# A Nanobody Against a Zinc- or Iron-Chelating Domain Protein

## The starting design and how it sat

The target was a zinc- or iron-chelating domain-containing protein from Eubacteriales. The binder was a nanobody, a single antibody domain that reaches its target mainly through three loops, CDR1, CDR2 and CDR3. Every structure and every binding outcome below is a computed estimate, and only experiments could confirm it.

Target sequence: MLKPSEVKKAAKAIEADNIRFRSFLKIHADEEELDKQFLALHNELFAYYDCRKCRNCCKMYKGTFQEDELEKAAGYMNITTDQFKDIFLEFDEREYSYETRHRPCDFLDEDGECKLGDMKPESCKTYPYTNQPERLWSLYSMLNVVEVCPVAFEIFERLKEIYRFKSRQRY

Starting nanobody: QVQLQESGGGLVQAGGSLRLSCKASGITFSTYTNTWYRQAPGKERELVALILNRPGRATVDSVKGRFTISRDNVQNTVYLEMNNLKPEDTAVYYCNAYDERLDEQYWGQGTQVTVSS

The predicted pose of the binder on its target:
Amino acid sequence: MLKPSEVKKAAKAIEADNIRFRSFLKIHADEEELDKQFLALHNELFAYYDCRKCRNCCKMYKGTFQEDELEKAAGYMNITTDQFKDIFLEFDEREYSYETRHRPCDFLDEDGECKLGDMKPESCKTYPYTNQPERLWSLYSMLNVVEVCPVAFEIFERLKEIYRFKSRQRY
Amino acid sequence: QVQLQESGGGLVQAGGSLRLSCKASGITFSTYTNTWYRQAPGKERELVALILNRPGRATVDSVKGRFTISRDNVQNTVYLEMNNLKPEDTAVYYCNAYDERLDEQYWGQGTQVTVSS
Repeated sequence: MLKPSEVKKAAKAIEADNIRFRSFLKIHADEEELDKQFLALHNELFAYYDCRKCRNCCKMYKGTFQEDELEKAAGYMNITTDQFKDIFLEFDEREYSYETRHRPCDFLDEDGECKLGDMKPESCKTYPYTNQPERLWSLYSMLNVVEVCPVAFEIFERLKEIYRFKSRQRY
Repeated sequence: QVQLQESGGGLVQAGGSLRLSCKASGITFSTYTNTWYRQAPGKERELVALILNRPGRATVDSVKGRFTISRDNVQNTVYLEMNNLKPEDTAVYYCNAYDERLDEQYWGQGTQVTVSS
């Protein structure tokens, strides 16, 4: 497992292999079987991984809230929904959703916990999406995720072994 | 009866400083989230800063690094320290107290801040 600080450099070093591997999977992988393989690796690797010691995702991405997620998050903070939007969020007209304003995220605390607790948005709860269905149709986005999440990077490397994909690059 | 009373406004030159105070009676501020708003003539009222009923505070980006919100629980008073004031900070400033669990919200009457160039 790469250290959080090593992930981006490593992923960039093998970027061409990952692009080739995505194309390989689109041709050769079964949709349902790929989902099972992702899920199995997700469960194996996250079982003992402490995300509080990493939080690359909270440092590098903006969290995304749907309209129906705002009231619970605002109430948890003891502020109104309008206050929550005005001070912490920015509306994204293209995605018709609200995103956090800053990198690192304003809700990331010093201990690696989220200040929103269980009221954080679904997008943050499900990141890096390696346990979500339809992985075959999401592989392009996974290329970005493997630059950030050490576990997602390792999952991608393990999948190359499962599919006997021949790597040409090293990290 | 619940009352929030702002004070500390006035006329100040650009680059100057003011400290606004909001003293409460009828409630204990430490259990509320306190917010400063401002409203310039012809504009909508806008959030400036808030301080939570637990550790945590925030300011909007336009005043970040210039304005600081704080609370004194012994004095039952919330403050807004404003430094490096600009003419665009000219507005009536309002104190607000909010508690989600009780569904309570209270407003002060406002204090005028005028920043001359």

Residues are numbered sequentially along each chain, not by an antibody scheme.

The nanobody sat on a surface built from the target's helical residues G75–M77 and Q83–F88 and the loop N78–T80 between them, with H102 and K115 at the edges. N78 was the hub. The binder's T33 (CDR1) hydrogen-bonded to it, N53 (CDR2) and Y98 (CDR3) lay against it, and E100 (CDR3) reached it through a backbone hydrogen bond.

CDR2 covered the greasier ground: L50 touched the target's I87, L52 touched M77, and A58 nestled against I87 and F88. R54 hydrogen-bonded to the backbone of Y76 and lay across that residue. T35 and Y37 hydrogen-bonded to Q83, and D61 to H102.

Each step below tested its swaps on the incumbent, the best design so far.

## Step 1: T33→L + R54→W + D99→N

With T33→L + R54→W + D99→N, binding was predicted to weaken greatly. The incumbent's T33 had hydrogen-bonded to the target's N78, R54 had held Y76, and D99 had only grazed N78. The variant produced no dependable placement on the target, so its new contacts are unknown. Leucine cannot replace threonine's hydrogen bonds, which may have contributed, but the three swaps were not separated. The starting design remained the incumbent.

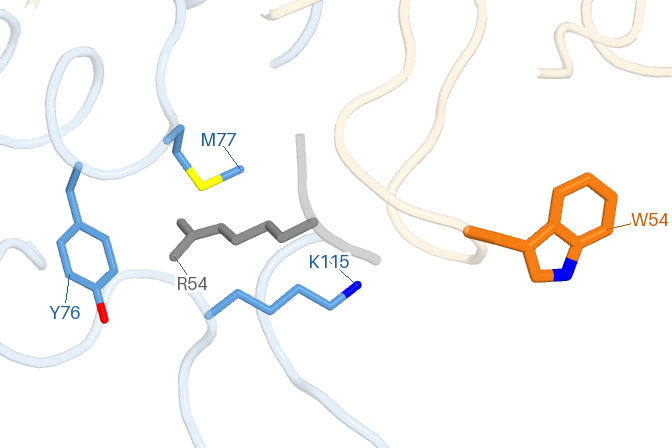
R54→W in orange over the original arginine in gray, laid onto the earlier design's pose, with the target's Y76, M77 and K115 in blue. In every panel, a dashed line is a polar contact in that particular model; some don't hold up in repeat predictions, and the text doesn't count them.

## Step 2: Y98→N + D99→N + E100→Q

Against the incumbent, the Y98→N + D99→N + E100→Q variant lost on predicted affinity by a wide margin. Y98 had spread over the target's N78, I79 and T80, while E100 had touched G75 and N78. No reliable docked arrangement emerged for the variant. The loss of the aromatic ring at 98 is a plausible reason, though three neighboring CDR3 residues changed at once. The incumbent stayed.

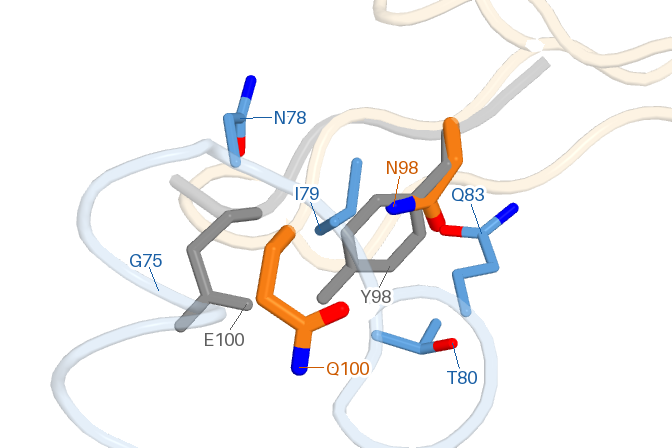
Y98→N and E100→Q, with the target's G75, N78, I79, T80 and Q83.

## Step 3: A58→Q

The A58→Q variant's predicted affinity for the target decreased sharply. This was a single swap, so the drop belongs to it. A58, in CDR2, had sat against the target's I87 and F88; with glutamine there, the predicted complex lost its definition. The likely reason is size and polarity, since a longer, polar side chain suits a close, hydrophobic contact poorly. The alanine was kept.

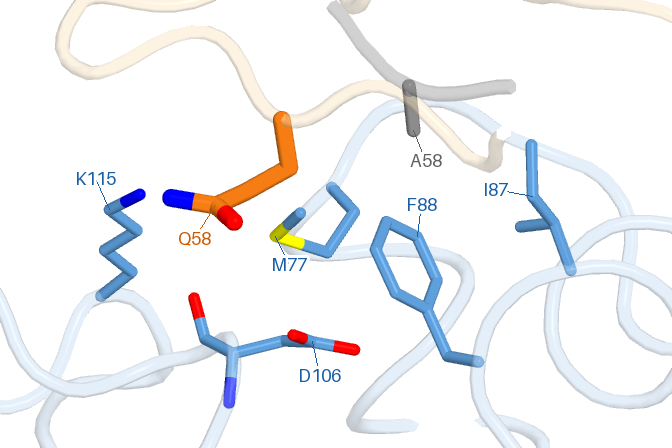
A58→Q laid onto the earlier design's pose, with the target's M77, I87, F88, D106 and K115.

## Step 4: Y98→L

Predicted affinity following Y98→L, with the incumbent as reference, decreased greatly. Again the swap stood alone. The tyrosine had covered the target's N78, I79 and T80, and with leucine the prediction could not settle on a binding arrangement. Leucine is hydrophobic but has neither an aromatic ring nor a hydroxyl, so greasiness alone was probably not enough here. Y98 stayed in the incumbent.

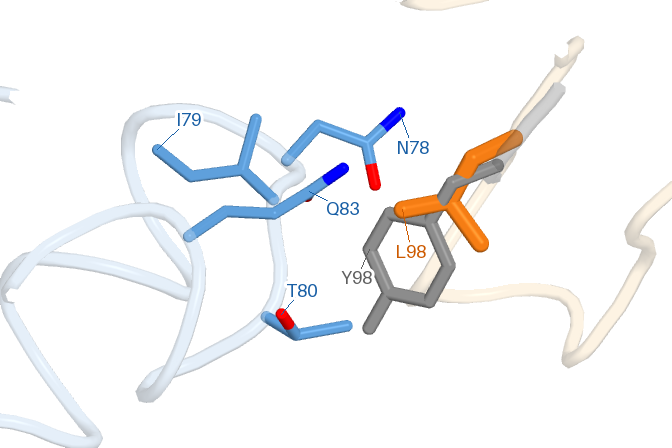
Y98→L, with the target's N78, I79, T80 and Q83.

## Step 5: N53→L

For the N53→L variant, the predicted binding affinity declined by a large amount. N53, in CDR2, had rested against the target's N78, and no trustworthy pose survived its replacement. Leucine is of similar size but cannot hydrogen-bond through its side chain, so a polar residue probably suits the ground beside polar N78 better. The asparagine was retained.

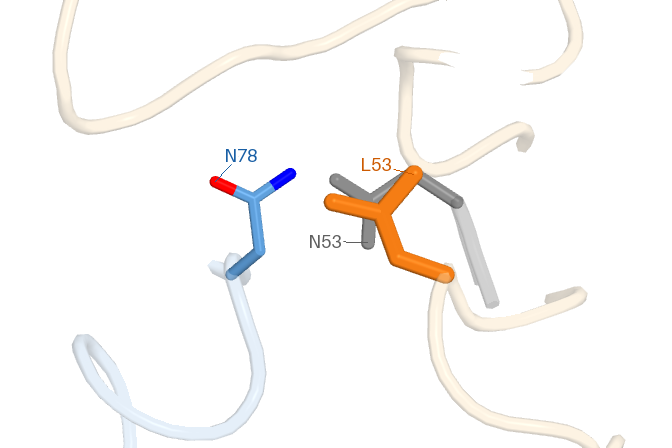
N53→L, with the target's N78.

## Step 6: R54→H + N96→S + Y98→D + R101→W

R54→H + N96→S + Y98→D + R101→W was predicted to destabilize the complex with the target severely. R54 had gripped the target's Y76 and Y98 had covered N78, I79 and T80; N96 and R101 had made only marginal contact, with Q83 and N78 respectively. The variant's position on the target was left unresolved. Aspartate at 98 removes the aromatic surface, a likely contributor, but four swaps share the result. The incumbent was unchanged.

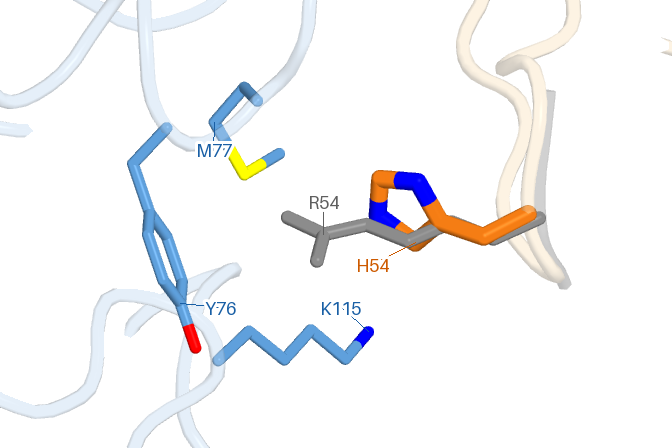
R54→H laid onto the earlier design's pose, with the target's Y76, M77 and K115.

## Step 7: L52→Y + A58→Y + E100→N

With L52→Y + A58→Y + E100→N, binding was predicted to weaken markedly. L52 had touched the target's M77, A58 had fitted against I87 and F88, and E100 had met G75 and N78. None of these contacts could be traced in the variant, for want of a credible pose. Tyrosine is far bulkier than alanine, so crowding at 58 is a reasonable suspicion, not an isolated cause. The incumbent carried on.

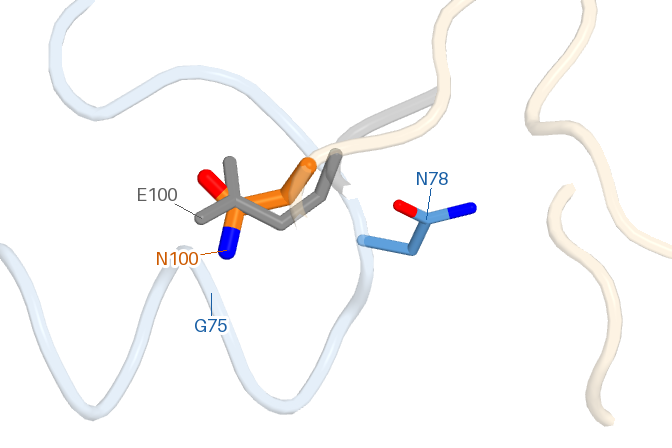
E100→N, with the target's G75 and N78.

## Step 8: L52→E + N53→L + A58→I

Against the incumbent, the L52→E + N53→L + A58→I variant lost heavily on predicted affinity. All three positions lie in CDR2, where they had faced the target's M77, N78, and the pair I87 and F88. The changed loop yielded no convincing complex. N53→L had already proved costly alone, so it probably contributed here; the other two swaps cannot be judged separately. Nothing was carried forward.

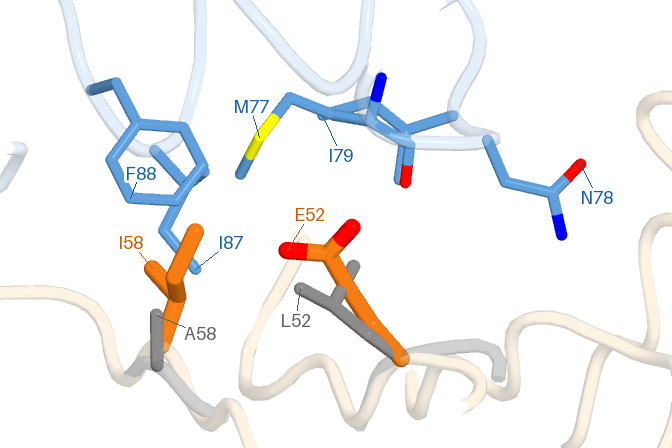
L52→E and A58→I laid onto the earlier design's pose, with the target's M77, N78, I79, I87 and F88.

## Step 9: T59→W

The T59→W variant's predicted affinity for the target decreased substantially. T59, at the end of CDR2, had made only slight contact with the target's I87, yet this lone swap left the prediction without a secure pose. Tryptophan is much larger than threonine, and its bulk may not have fitted so near the surface. The threonine stayed.

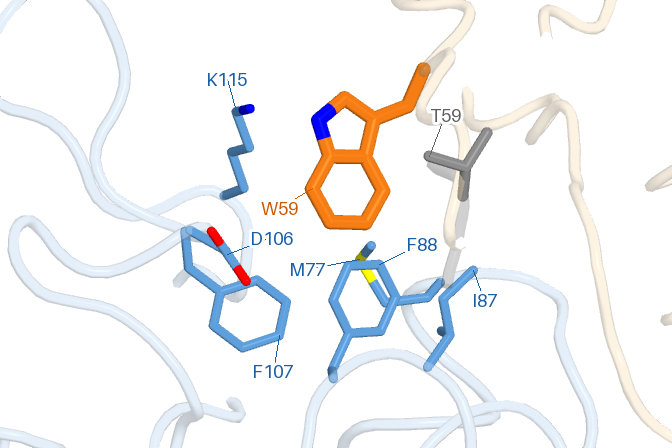
T59→W laid onto the earlier design's pose, with the target's M77, I87, F88, D106, F107 and K115.

## Step 10: Y32→R + L50→F + D99→R

Predicted affinity following Y32→R + L50→F + D99→R, with the incumbent as reference, decreased strongly. L50 had packed against the target's I87, while Y32 and D99 had lightly touched N78. The variant found no stable home on the target. Phenylalanine is hydrophobic like leucine but larger, so a poorer fit at 50 is possible; the two new arginines confuse the picture. The starting design was still the incumbent.

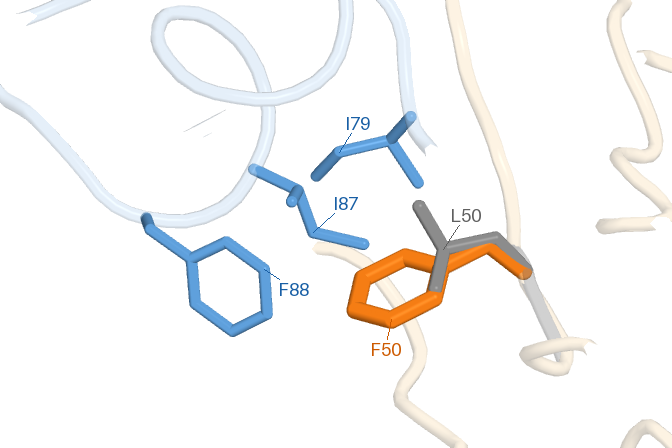
L50→F laid onto the earlier design's pose, with the target's I79, I87 and F88.

## Step 11: T33→S + G56→I + E100→S + R101→E

For the T33→S + G56→I + E100→S + R101→E variant, the predicted binding affinity improved clearly. S33 kept a hydrogen bond to the backbone of the target's N78 but gave up the one to its side chain and the contact with I79. I56 gained contact with M77 and K115, where glycine had none. S100 hydrogen-bonded to the backbone of G75 and to N78, and T31 added a backbone hydrogen bond to N78. E101 still only brushed N78. The new hydrophobic contact from I56 probably helped, though the gain belongs to the set. All four swaps were carried forward.

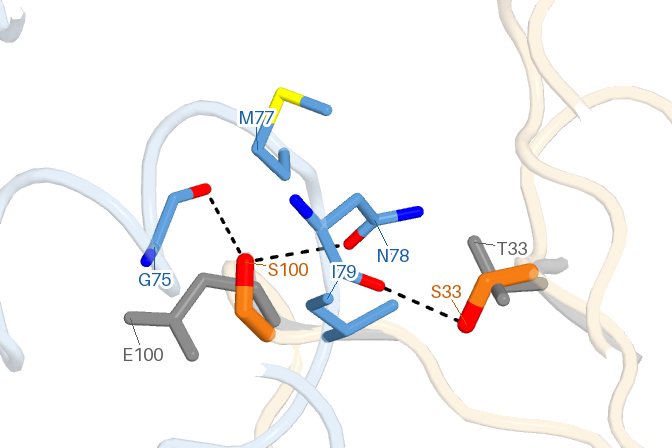
E100→S and T33→S, with the target's G75, M77, N78 and I79.

## Step 12: Y32→N

Y32→N was predicted to leave the stability of the complex with the target essentially unchanged. The slight contact between Y32 and the target's N78 vanished. Backbone hydrogen bonds from T31 and S100 to N78 also disappeared, as did L50's contact with I87, while Q105 gained one with T80. These losses look larger than the gain, so the contacts do not explain the tie. The swap was not carried forward.

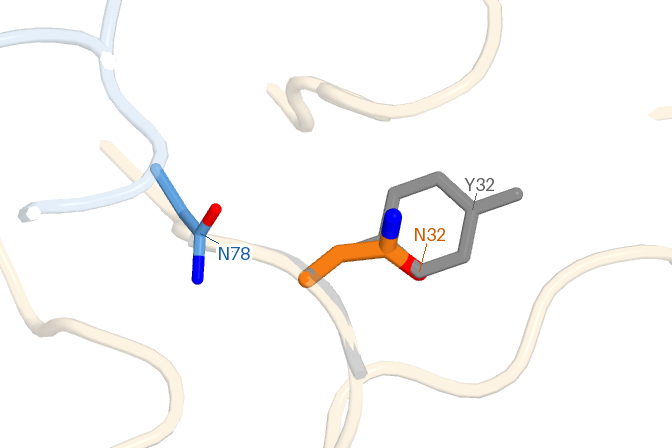
Y32→N, with the target's N78.

## Step 13: T31→D + L52→N + L102→R

With T31→D + L52→N + L102→R, binding was predicted to improve clearly. D31 preserved the backbone hydrogen bond to the target's N78. N52 still touched M77 and added a hydrogen bond to its backbone, something leucine's side chain could not do, and this may be part of the gain. R102, like L102 before it, touched nothing on the target, and L47 lost its contact with D86. All three swaps joined the incumbent.

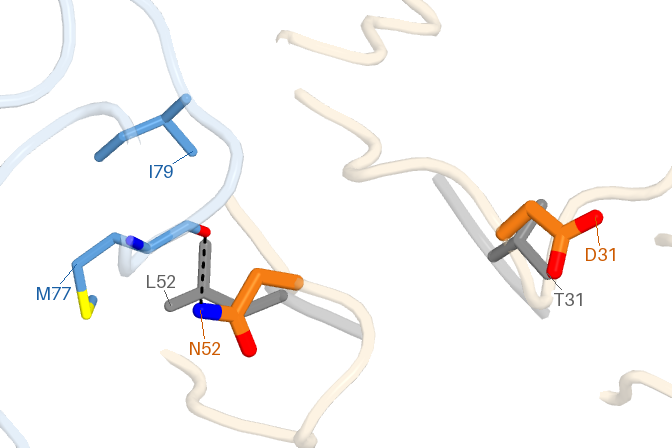
L52→N and T31→D, with the target's M77 and I79.

## Step 14: L50→F + T59→K + Y98→L

Against the incumbent, the L50→F + T59→K + Y98→L variant lost on predicted affinity by a large margin. In the improved design, L50 touched the target's I79 and I87, and Y98 still covered N78, I79 and T80. The variant's binding mode could not be pinned down. Losing the aromatic ring at 98 again offers a plausible reason, consistent with Y98→L alone, but the share of each swap is unknown. The incumbent held.

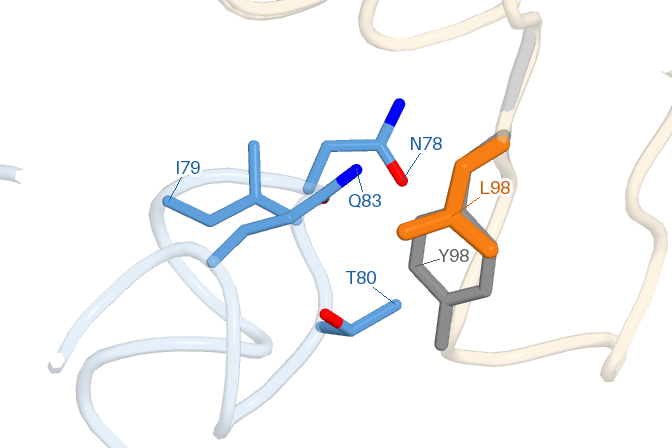
Y98→L laid onto the earlier design's pose, with the target's N78, I79, T80 and Q83.

## Step 15: R54→G + A58→K + D99→N

The R54→G + A58→K + D99→N variant's predicted affinity for the target decreased greatly, although this time its pose could be read. K58 kept contact with the target's I87 and F88 and formed a salt bridge with D106. G54, however, lost every contact with Y76, L50 shifted from I87 to Q83, and S100 lost its side-chain hydrogen bond to N78. N99 grazed N78 just as D99 had. Glycine has no side chain to replace arginine's grip, a likely but unisolated cause. The swaps were dropped.

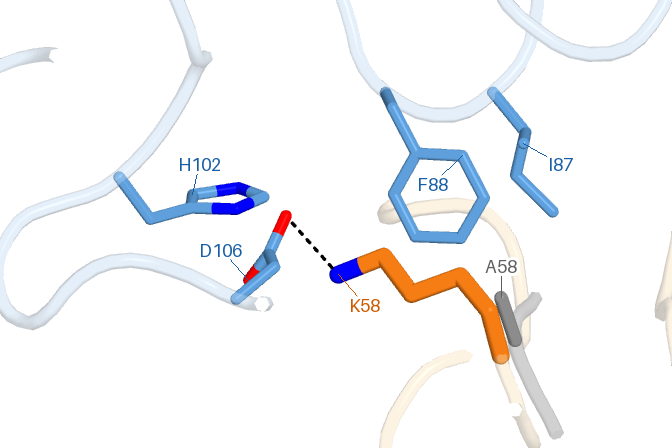
A58→K, with the target's I87, F88, H102 and D106.

## Step 16: N34→M

Predicted affinity following N34→M, with the incumbent as reference, increased clearly. Neither residue touched the target. Elsewhere, S33 regained a hydrogen bond to the side chain of the target's N78, and R54 exchanged one with Y76's side chain for one with K115's backbone; N52 no longer packed on M77. The effect must be indirect, perhaps through hydrophobic methionine steadying CDR1 from within. The swap was carried forward.

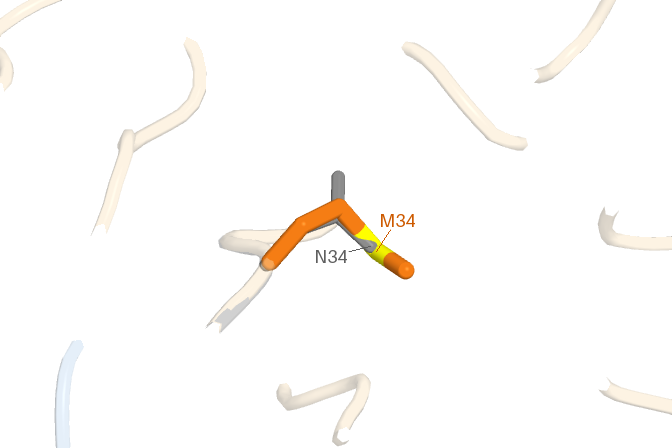
N34→M, with no target residue close enough to be drawn.

## The final design

The last incumbent was the best design overall, predicted to bind far better than the start. It carried T31→D, T33→S, N34→M, L52→N, G56→I, E100→S, R101→E and L102→R.

Final nanobody: QVQLQESGGGLVQAGGSLRLSCKASGITFSDYSMTWYRQAPGKERELVALINNRPIRATVDSVKGRFTISRDNVQNTVYLEMNNLKPEDTAVYYCNAYDSERDEQYWGQGTQVTVSS

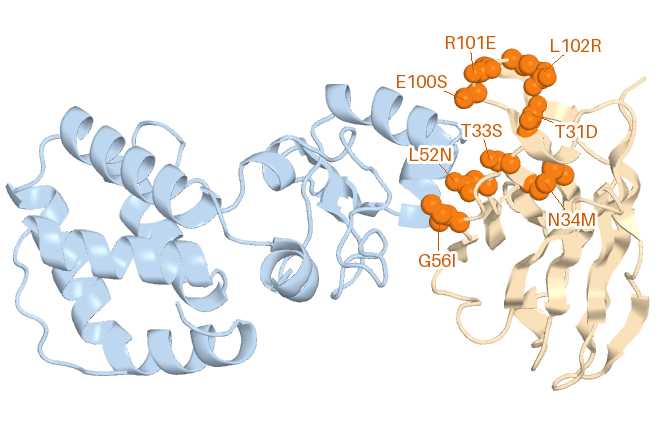
The whole final complex, target in pale blue and binder in pale orange, with the side chains that differ from the start as orange spheres.

## What this target wants from a binder

The predictions favor a binder that surrounds the target's N78 with polar groups and an aromatic ring. Tyrosine at 98 is the clearest need: leucine failed there alone, and asparagine and aspartate failed in company. Asparagine at 53 should stay, since leucine failed alone. A small hydroxyl residue suits 33, where serine served within an improved set and leucine sat in a failed one. Serine also served at 100.

Beside I87 and F88, the predictions favor a small residue at 58. Glutamine failed there alone, and tyrosine, isoleucine and lysine each failed in combinations, even when lysine gained a salt bridge. Leucine at 50 is the safer choice over phenylalanine, and tryptophan at 59 should be avoided.

Around Y76, M77 and K115, arginine at 54 looks valuable, though its replacements were never tested alone. Asparagine at 52 and isoleucine at 56 are favored as parts of improved sets. Finally, methionine at 34 shows that a residue touching nothing on the target can still matter to predicted binding.